User: The target is a polymerase nucleotidyl transferase domain-containing protein from Thermus.

Target sequence: MTREEALAKLTSPEVRSLMERHQVRRLHLVGSHARGEAGEGSDLDLLVEFFPMSPEQHAAAYLGLLLDLEAILGCPVDLLEAGAVVNPFLQESLLRDRQEVYAA

Starting minibinder: DEARYWRLHFLRLAQAFALLSEEKNSSRLRSHFRKFLKRYEEFVEANDDDDDEDEELIEFFRTIEFIFENGGAPIIYFDDDGELRIRFAQ

Predicted complex (target, then binder):
Amino acid sequence: MTREEALAKLTSPEVRSLMERHQVRRLHLVGSHARGEAGEGSDLDLLVEFFPMSPEQHAAAYLGLLLDLEAILGCPVDLLEAGAVVNPFLQESLLRDRQEVYAA
Amino acid sequence: DEARYWRLHFLRLAQAFALLSEEKNSSRLRSHFRKFLKRYEEFVEANDDDDDEDEELIEFFRTIEFIFENGGAPIIYFDDDGELRIRFAQ
Repeated sequence: MTREEALAKLTSPEVRSLMERHQVRRLHLVGSHARGEAGEGSDLDLLVEFFPMSPEQHAAAYLGLLLDLEAILGCPVDLLEAGAVVNPFLQESLLRDRQEVYAA
Repeated sequence: DEARYWRLHFLRLAQAFALLSEEKNSSRLRSHFRKFLKRYEEFVEANDDDDDEDEELIEFFRTIEFIFENGGAPIIYFDDDGELRIRFAQ
């Protein structure tokens, strides 16, 4: 899947509905798809920010969103959160490559 | 504090994985749990403290991973004393 195809799918009304359902504040395309370097079988890497919520609500939103996105997009998704990313090289890469696809 | 929030989030996420596995223990679910565990281990290493609770929690999550990889469905619950427990739903 190309960068353009990923962006088109991620900005669809169906995905927009998922963002609202799961209390997503922002969603970015990151990784190889964002750089236009994705190979066949690459996971779709997404960086998500949720509105503030309890740890219980957060866990449910995270897993629910992950599975719903995979179902709608029909491909493996790797769902990342900036607060859980502790590797400084990965953090820098995510900030450099990110492409906003949703903002509440 | 923030570290406590993320630990509780990771714990609740492990419970959510376990609950979902009762319905379907798929290779995709197992793959996601492996990524989750790796991220938690990285989180613990980056905080660089001697927190025995984190080490116990890692071992708890590895037990869950073992059950998943052998086709089982772990049940995660809090006992009457509020302690985190695991049993097989076989």

Advisor: All structures and binding effects here are computed predictions; none of these binders has been made or tested.

User: The binder's Trp6, in helix 1, rests against the target's His58, Glu81, Gly83 and Ala84. What is the expected affinity change for W6L?

Advisor: A large decrease, and the variant finds no reliable binding position. Leucine probably cannot span the patch that the broad indole ring covers. The starting sequence remains the working design.

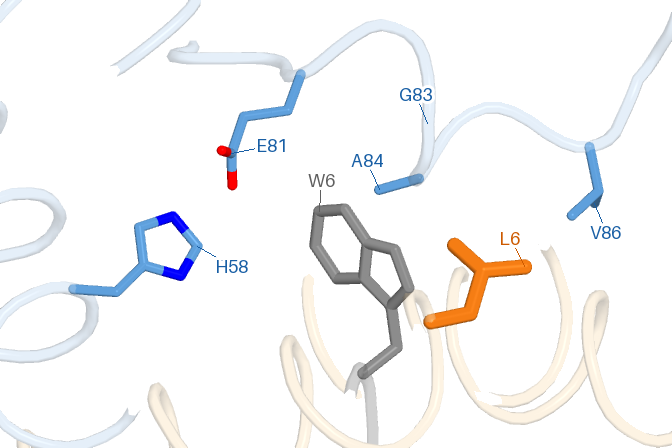
W6L beside the target's His58, Glu81, Gly83, Ala84 and Val86, with the old side chain gray, the new one orange and target residues blue. In every panel, a dashed line is a polar contact in that particular model; some don't hold up in repeat predictions, and the text doesn't count them.

User: The binder's Phe10 only grazes the target's Ala84. Assume F10M is introduced. Is binding predicted to drop?

Advisor: Yes, sharply, with no dependable placement on the target. So slight a contact doesn't explain that, though the rigid ring may help support the binder's own fold.

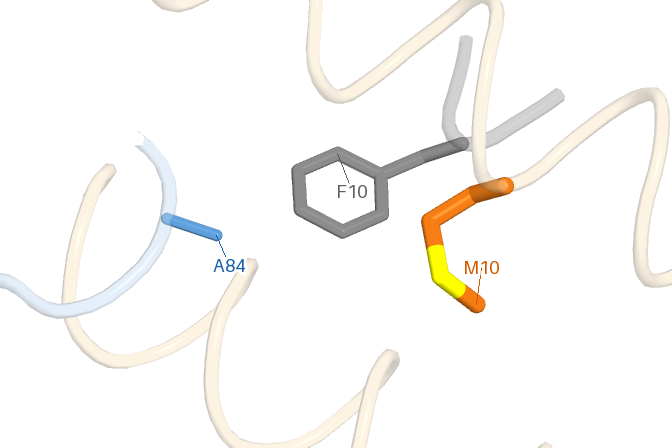
F10M near the target's Ala84, with the variant laid onto the earlier design's pose.

User: The binder's Arg12 lies against the target's Pro55 and forms a salt bridge with Glu56. Arg28, in binder helix 2, pairs with the target's Glu70. How does R12L+R28H change binding?

Advisor: It erodes predicted binding. Leu12 still touches the target's Pro55 and Glu56, while His28 hydrogen-bonds to Glu70 and contacts Pro76. Both salt bridges are gone, a plausible cost, but this variant cannot separate the two changes.

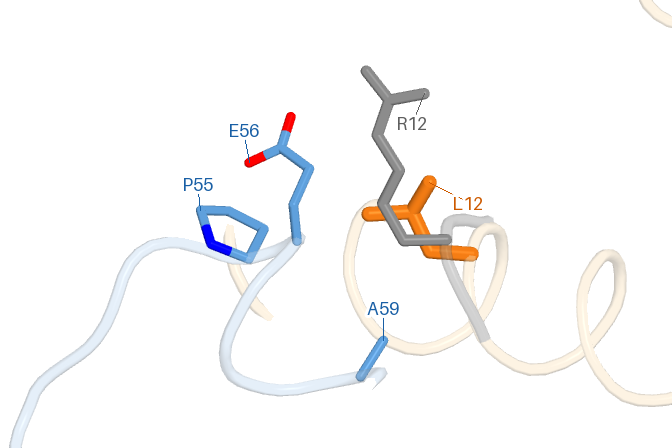
The R12L change, with the target's Pro55, Glu56 and Ala59.

User: Leu13, in binder helix 1, sits against the target's Tyr62. Is L13T predicted to improve on the working design?

Advisor: No, it is a step backward. Threonine only brushes the target's Ala59 and Tyr62. Shorter and more polar, it probably covers the aromatic ring less well.

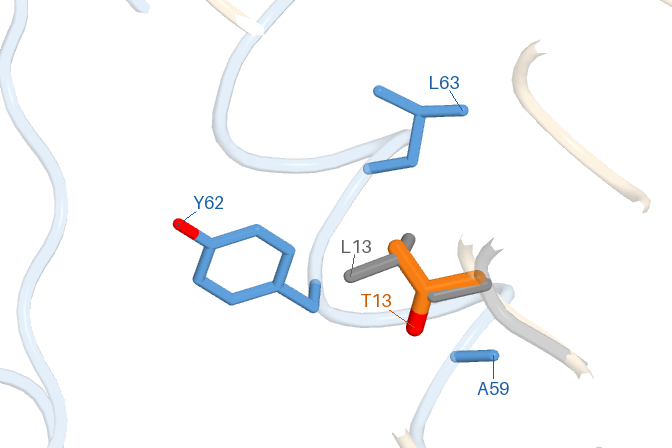
L13T with the target's Ala59, Tyr62 and Leu63.

User: Does L13G, at that same leucine facing the target's Tyr62, gain or lose affinity?

Advisor: It loses predicted affinity. Gly13 makes only faint contact with the target's Ala59, and the binder's His9 now touches Tyr62. Both replacements suggest that position 13 needs nonpolar bulk, and glycine may also loosen the helix.

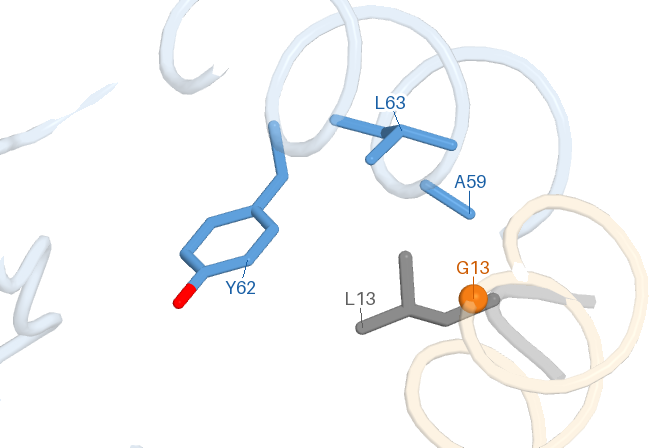
L13G with the target's Ala59, Tyr62 and Leu63.

User: Arg39, in binder helix 2, forms a salt bridge with Asp78 on a target strand. What affinity change is expected for R39H?

Advisor: An increase, so R39H enters the working design. His39 hydrogen-bonds to the target's Asp78 and lies against Leu80; a compact polar ring seems to suit these unlike neighbors. Elsewhere, the binder's Trp6 gains a hydrogen bond to the target's Gly83 backbone, and His9 switches its hydrogen bond from the target's His58 to Glu81.

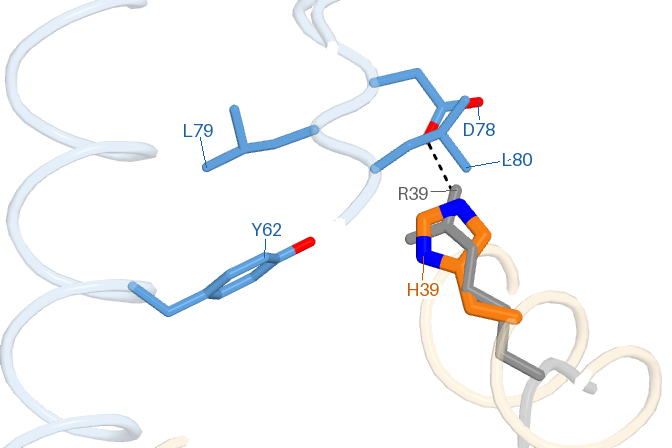
R39H with the target's Tyr62, Asp78, Leu79 and Leu80.

User: Phe17, in binder helix 1, contacts the target's Leu63. With F17I, is binding predicted to drop?

Advisor: Yes, steeply, and no trustworthy bound arrangement emerges. Isoleucine is also hydrophobic, but it is shorter and branches near the backbone, so it may not fill the ring's space.

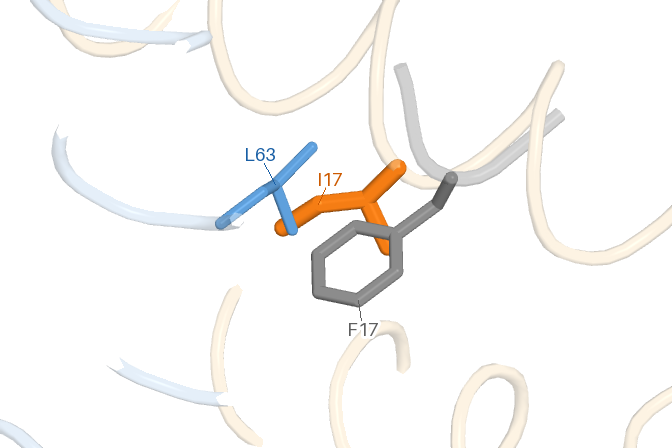
F17I beside the target's Leu63.

User: Phe36, in binder helix 2, has no consistent contact with the target. What does F36Q do to binding?

Advisor: It greatly weakens predicted binding. Gln36 touches and hydrogen-bonds to the target's Tyr62, but the binder's Trp6, Lys35 and His39 lose their hydrogen bonds to the target's Gly83, Val77 and Asp78, respectively. The phenylalanine may brace the helices from within, a role that a new polar contact doesn't replace.

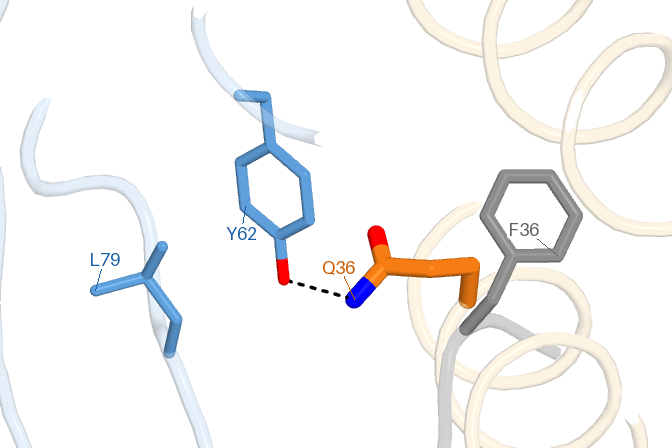
F36Q with the target's Tyr62 and Leu79.

User: The binder's Lys35 forms a salt bridge with the target's Asp43, hydrogen-bonds to the Val77 backbone and leans on Asp78. Is K35E a predicted improvement?

Advisor: No, it is a major setback, leaving the binder without a credible docking position. Glutamate would bring negative charge between two target aspartates and cannot donate the backbone hydrogen bond, which likely accounts for the loss.

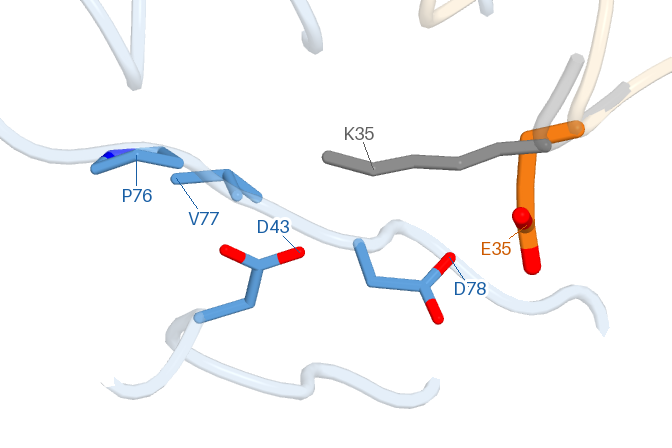
K35E with the target's Asp43, Pro76, Val77 and Asp78.

User: Leu8, in binder helix 1, rests on the target's Pro55. Does L8K gain or lose affinity?

Advisor: It is predicted to lose a great deal. Lys8 scarcely reaches Pro55. The binder's Tyr5 loses its hold on the target's Met53, Pro55 and His58, while His9 picks up contacts from Met53 to Pro55. A long, charged side chain seems to unsettle this end of the helix.

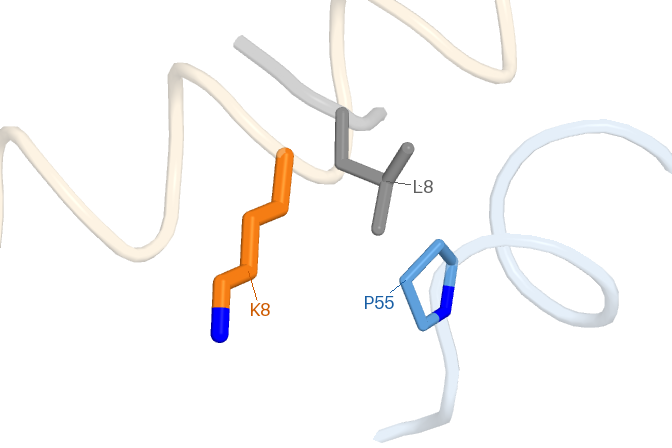
L8K beside the target's Pro55.

User: The binder's His39 hydrogen-bonds to the target's Asp78 and touches Leu80. What is the expected affinity change for H39V?

Advisor: A decrease. Val39 loses both contacts and just skims the target's Ala84, and the binder's Lys35 loses its bond to the target's Val77 backbone. Valine is probably too short, and it has no polar group for the aspartate.

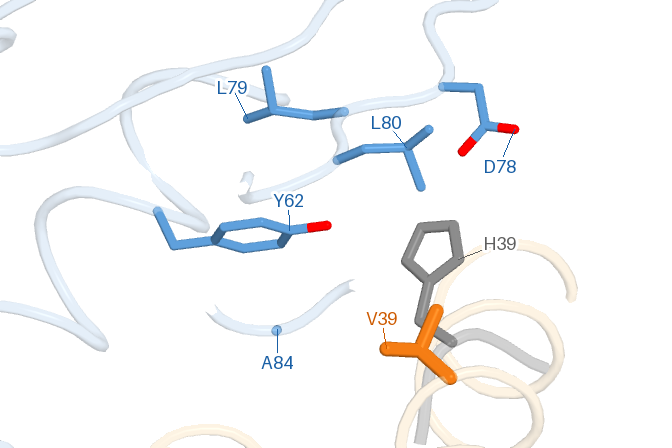
H39V with the target's Tyr62, Asp78, Leu79, Leu80 and Ala84.

User: Leu19, in binder helix 1, makes no lasting target contact. Assume it changes, as L19T. Is binding predicted to drop?

Advisor: No, it stays about level. Thr19 also stays clear of the target, which likely explains the tolerance. The working design keeps leucine.

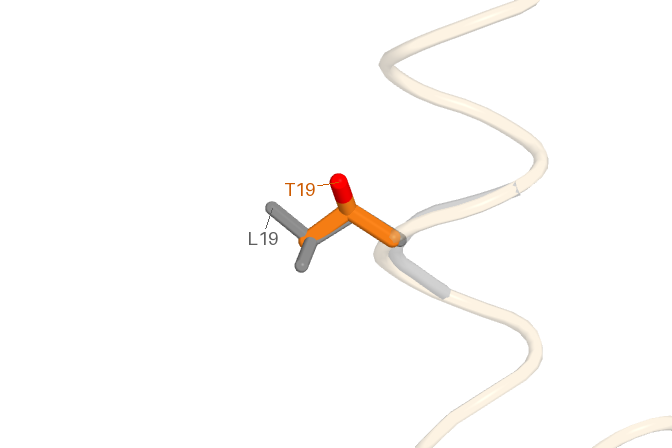
L19T, with no target residue close enough to be drawn.

User: The binder's Arg28 lies along the target's Glu70 and forms a salt bridge with it. How does R28H alone affect binding?

Advisor: It leaves predicted binding much as is, and is not carried forward. His28 hydrogen-bonds to Glu70, apparently an adequate substitute. That points to R12L as the likelier cost in the earlier pair, although the working design has since acquired His39.

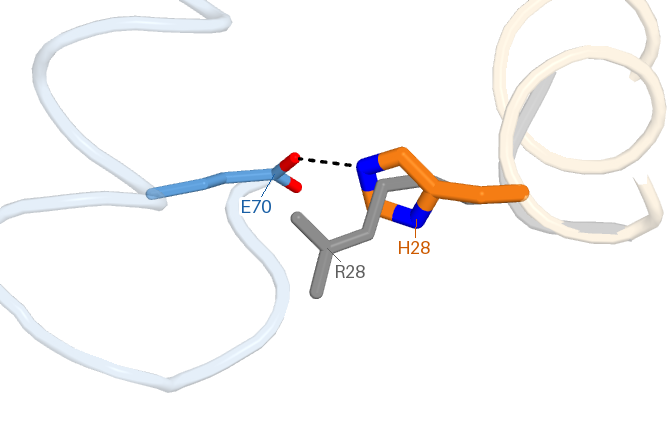
R28H beside the target's Glu70.

User: Ala16, in binder helix 1, only just reaches the target's Leu63. Is A16L predicted to be an improvement?

Advisor: Yes, and it joins R39H in the working design. Leu16 settles against Ala59, Ala60 and Leu63 on a target helix, probably covering nonpolar surface that alanine leaves open. The gain comes even though the binder's Trp6 loses its hydrogen bond to the target's Gly83.

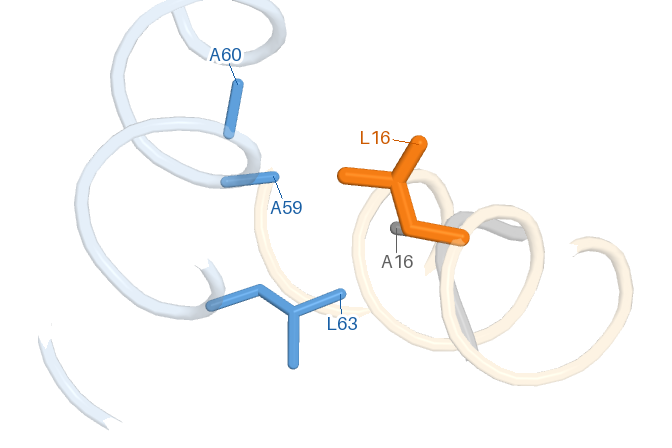
A16L with the target's Ala59, Ala60 and Leu63.

User: In binder helix 2, Glu42 grazes the target's Leu90 and Asn47 grazes its Val86. Does E42D+N47L gain or lose affinity?

Advisor: It gains predicted affinity, and the working design takes both changes. Neither new residue touches the target consistently, so the contacts don't explain the gain, and neither change can be credited alone.

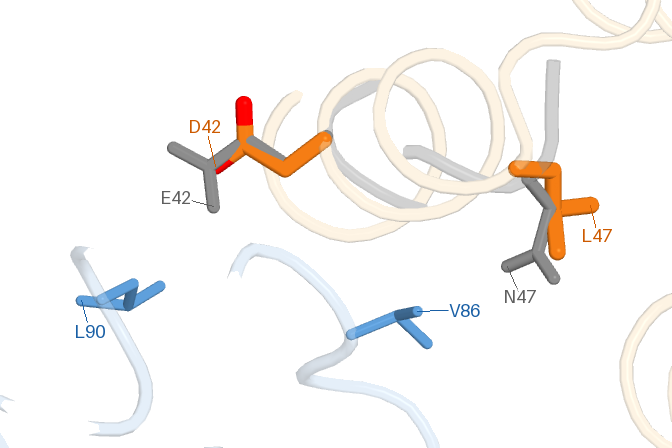
E42D+N47L with the target's Val86 and Leu90.

User: The binder's His9 touches the target's His58, Ala59 and Glu81, hydrogen-bonding to Glu81 and the Ala59 backbone. What affinity change is expected for H9F?

Advisor: A decrease. Phe9 lies against the target's His58, Ala59 and Tyr62, but loses Glu81 and both hydrogen bonds. The site appears to need the ring's nitrogens as well as its flat shape.

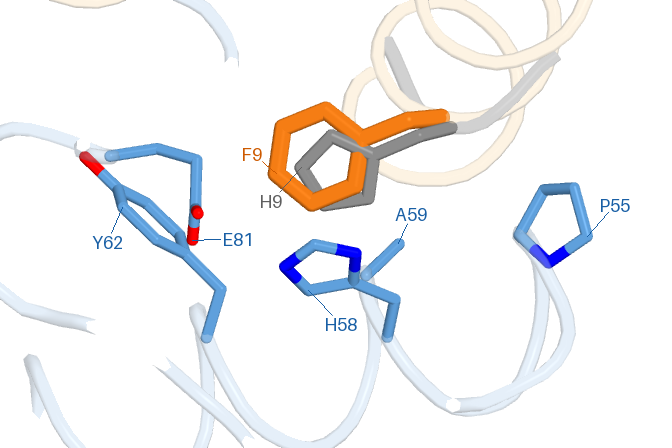
H9F with the target's Pro55, His58, Ala59, Tyr62 and Glu81.

User: Take the binder's Leu8 again, against the target's Pro55. With L8A, is binding predicted to drop?

Advisor: No, it holds roughly steady, and Leu8 stays. Ala8 still contacts Pro55, as the binder's His9 now does too. Lysine's penalty therefore probably reflects its charge or length more than the loss of leucine's bulk.

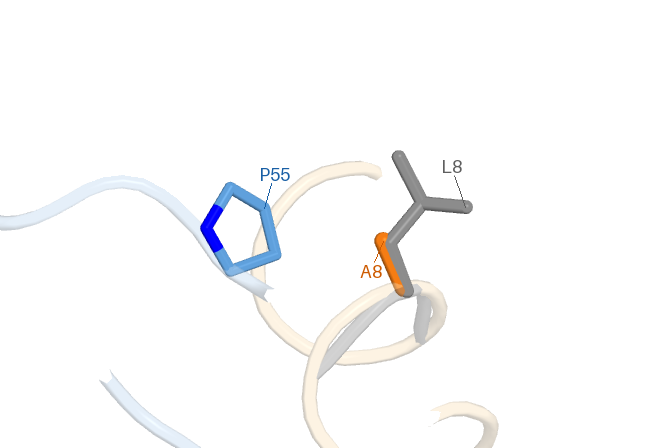
L8A beside the target's Pro55.

User: Glu55, in binder helix 3, has no regular contact with the target. How does E55R change binding?

Advisor: It severely erodes predicted binding. Arg55 also stays off the target, yet the binder's Leu16 loses the target's Ala60 and Leu63, and Phe10 loses Ala84. Reversing the charge might disturb the binder's fold or orientation, but no direct contact explains it.

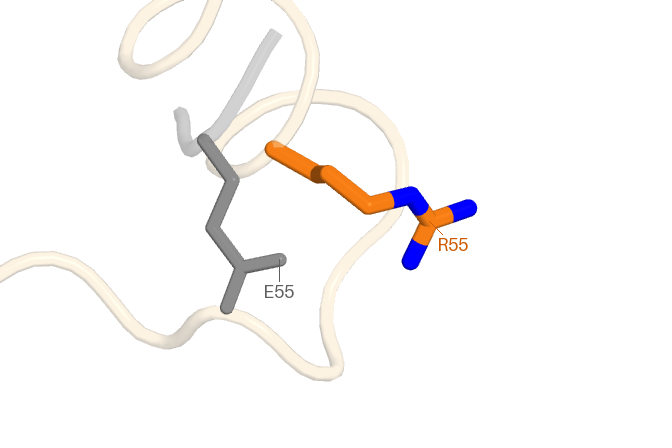
E55R with the old binder laid onto the new pose and no target residue close enough to be drawn.

User: Phe43, in binder helix 2, sits against the target's Ala84 and Val86. Is F43Y predicted to improve on the working design?

Advisor: No, they are roughly equal, so phenylalanine stays. Tyr43 keeps both contacts, suggesting that the ring does the work and the hydroxyl adds little.

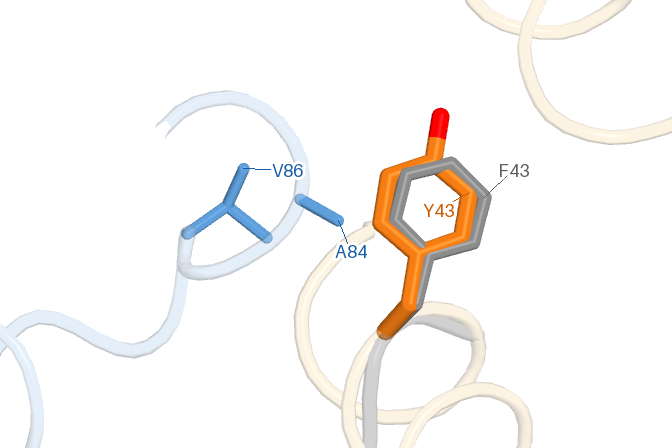
F43Y with the target's Ala84 and Val86.

User: Which design comes out best overall?

Advisor: The one carrying A16L+R39H+E42D+N47L. It is predicted to bind far better than the starting design, and its interface is modelled with confidence.

Final sequence: DEARYWRLHFLRLAQLFALLSEEKNSSRLRSHFRKFLKHYEDFVEALDDDDDEDEELIEFFRTIEFIFENGGAPIIYFDDDGELRIRFAQ

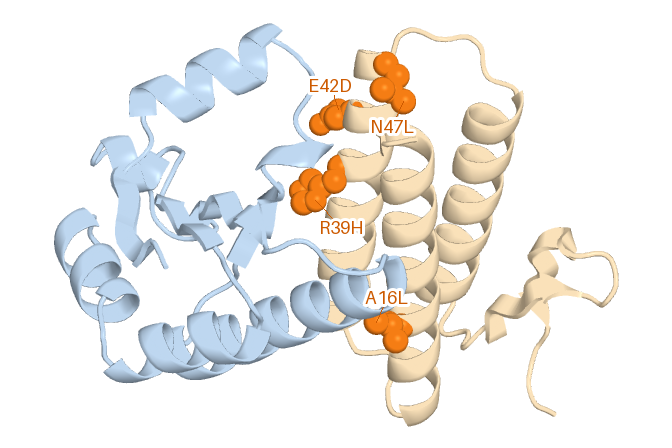
The whole final complex, with the target pale blue, the binder pale orange and side chains that differ from the start as orange spheres.

User: What does this target want from a binder?

Advisor: On binder helix 1, the predictions favor broad rings and nonpolar bulk: Trp6 across the target's His58, Glu81, Gly83 and Ala84, Leu13 on Tyr62, Leu16 over Ala59, Ala60 and Leu63, and Phe17 on Leu63. Binder position 8 accepts leucine or alanine against the target's Pro55, and position 43 in helix 2 accepts phenylalanine or tyrosine against Ala84 and Val86.

The target's acidic residues favor hydrogen-bond donors or positive charge. The binder supplies His9 for Glu81, Lys35 for Asp43, His39 for Asp78, arginine or histidine at 28 for Glu70, and probably needs Arg12 for Glu56. Asp42 and Leu47 are favored as a pair in the binder, for unclear reasons.

The predictions argue against shrinking binder residues 6, 13 or 17, removing the polar groups at 9 or 39, and placing lysine at 8 or glutamate at 35. They also favor keeping the binder's Phe10, Phe36 and Glu55, where the changes tried are costly despite little or no direct contact with the target.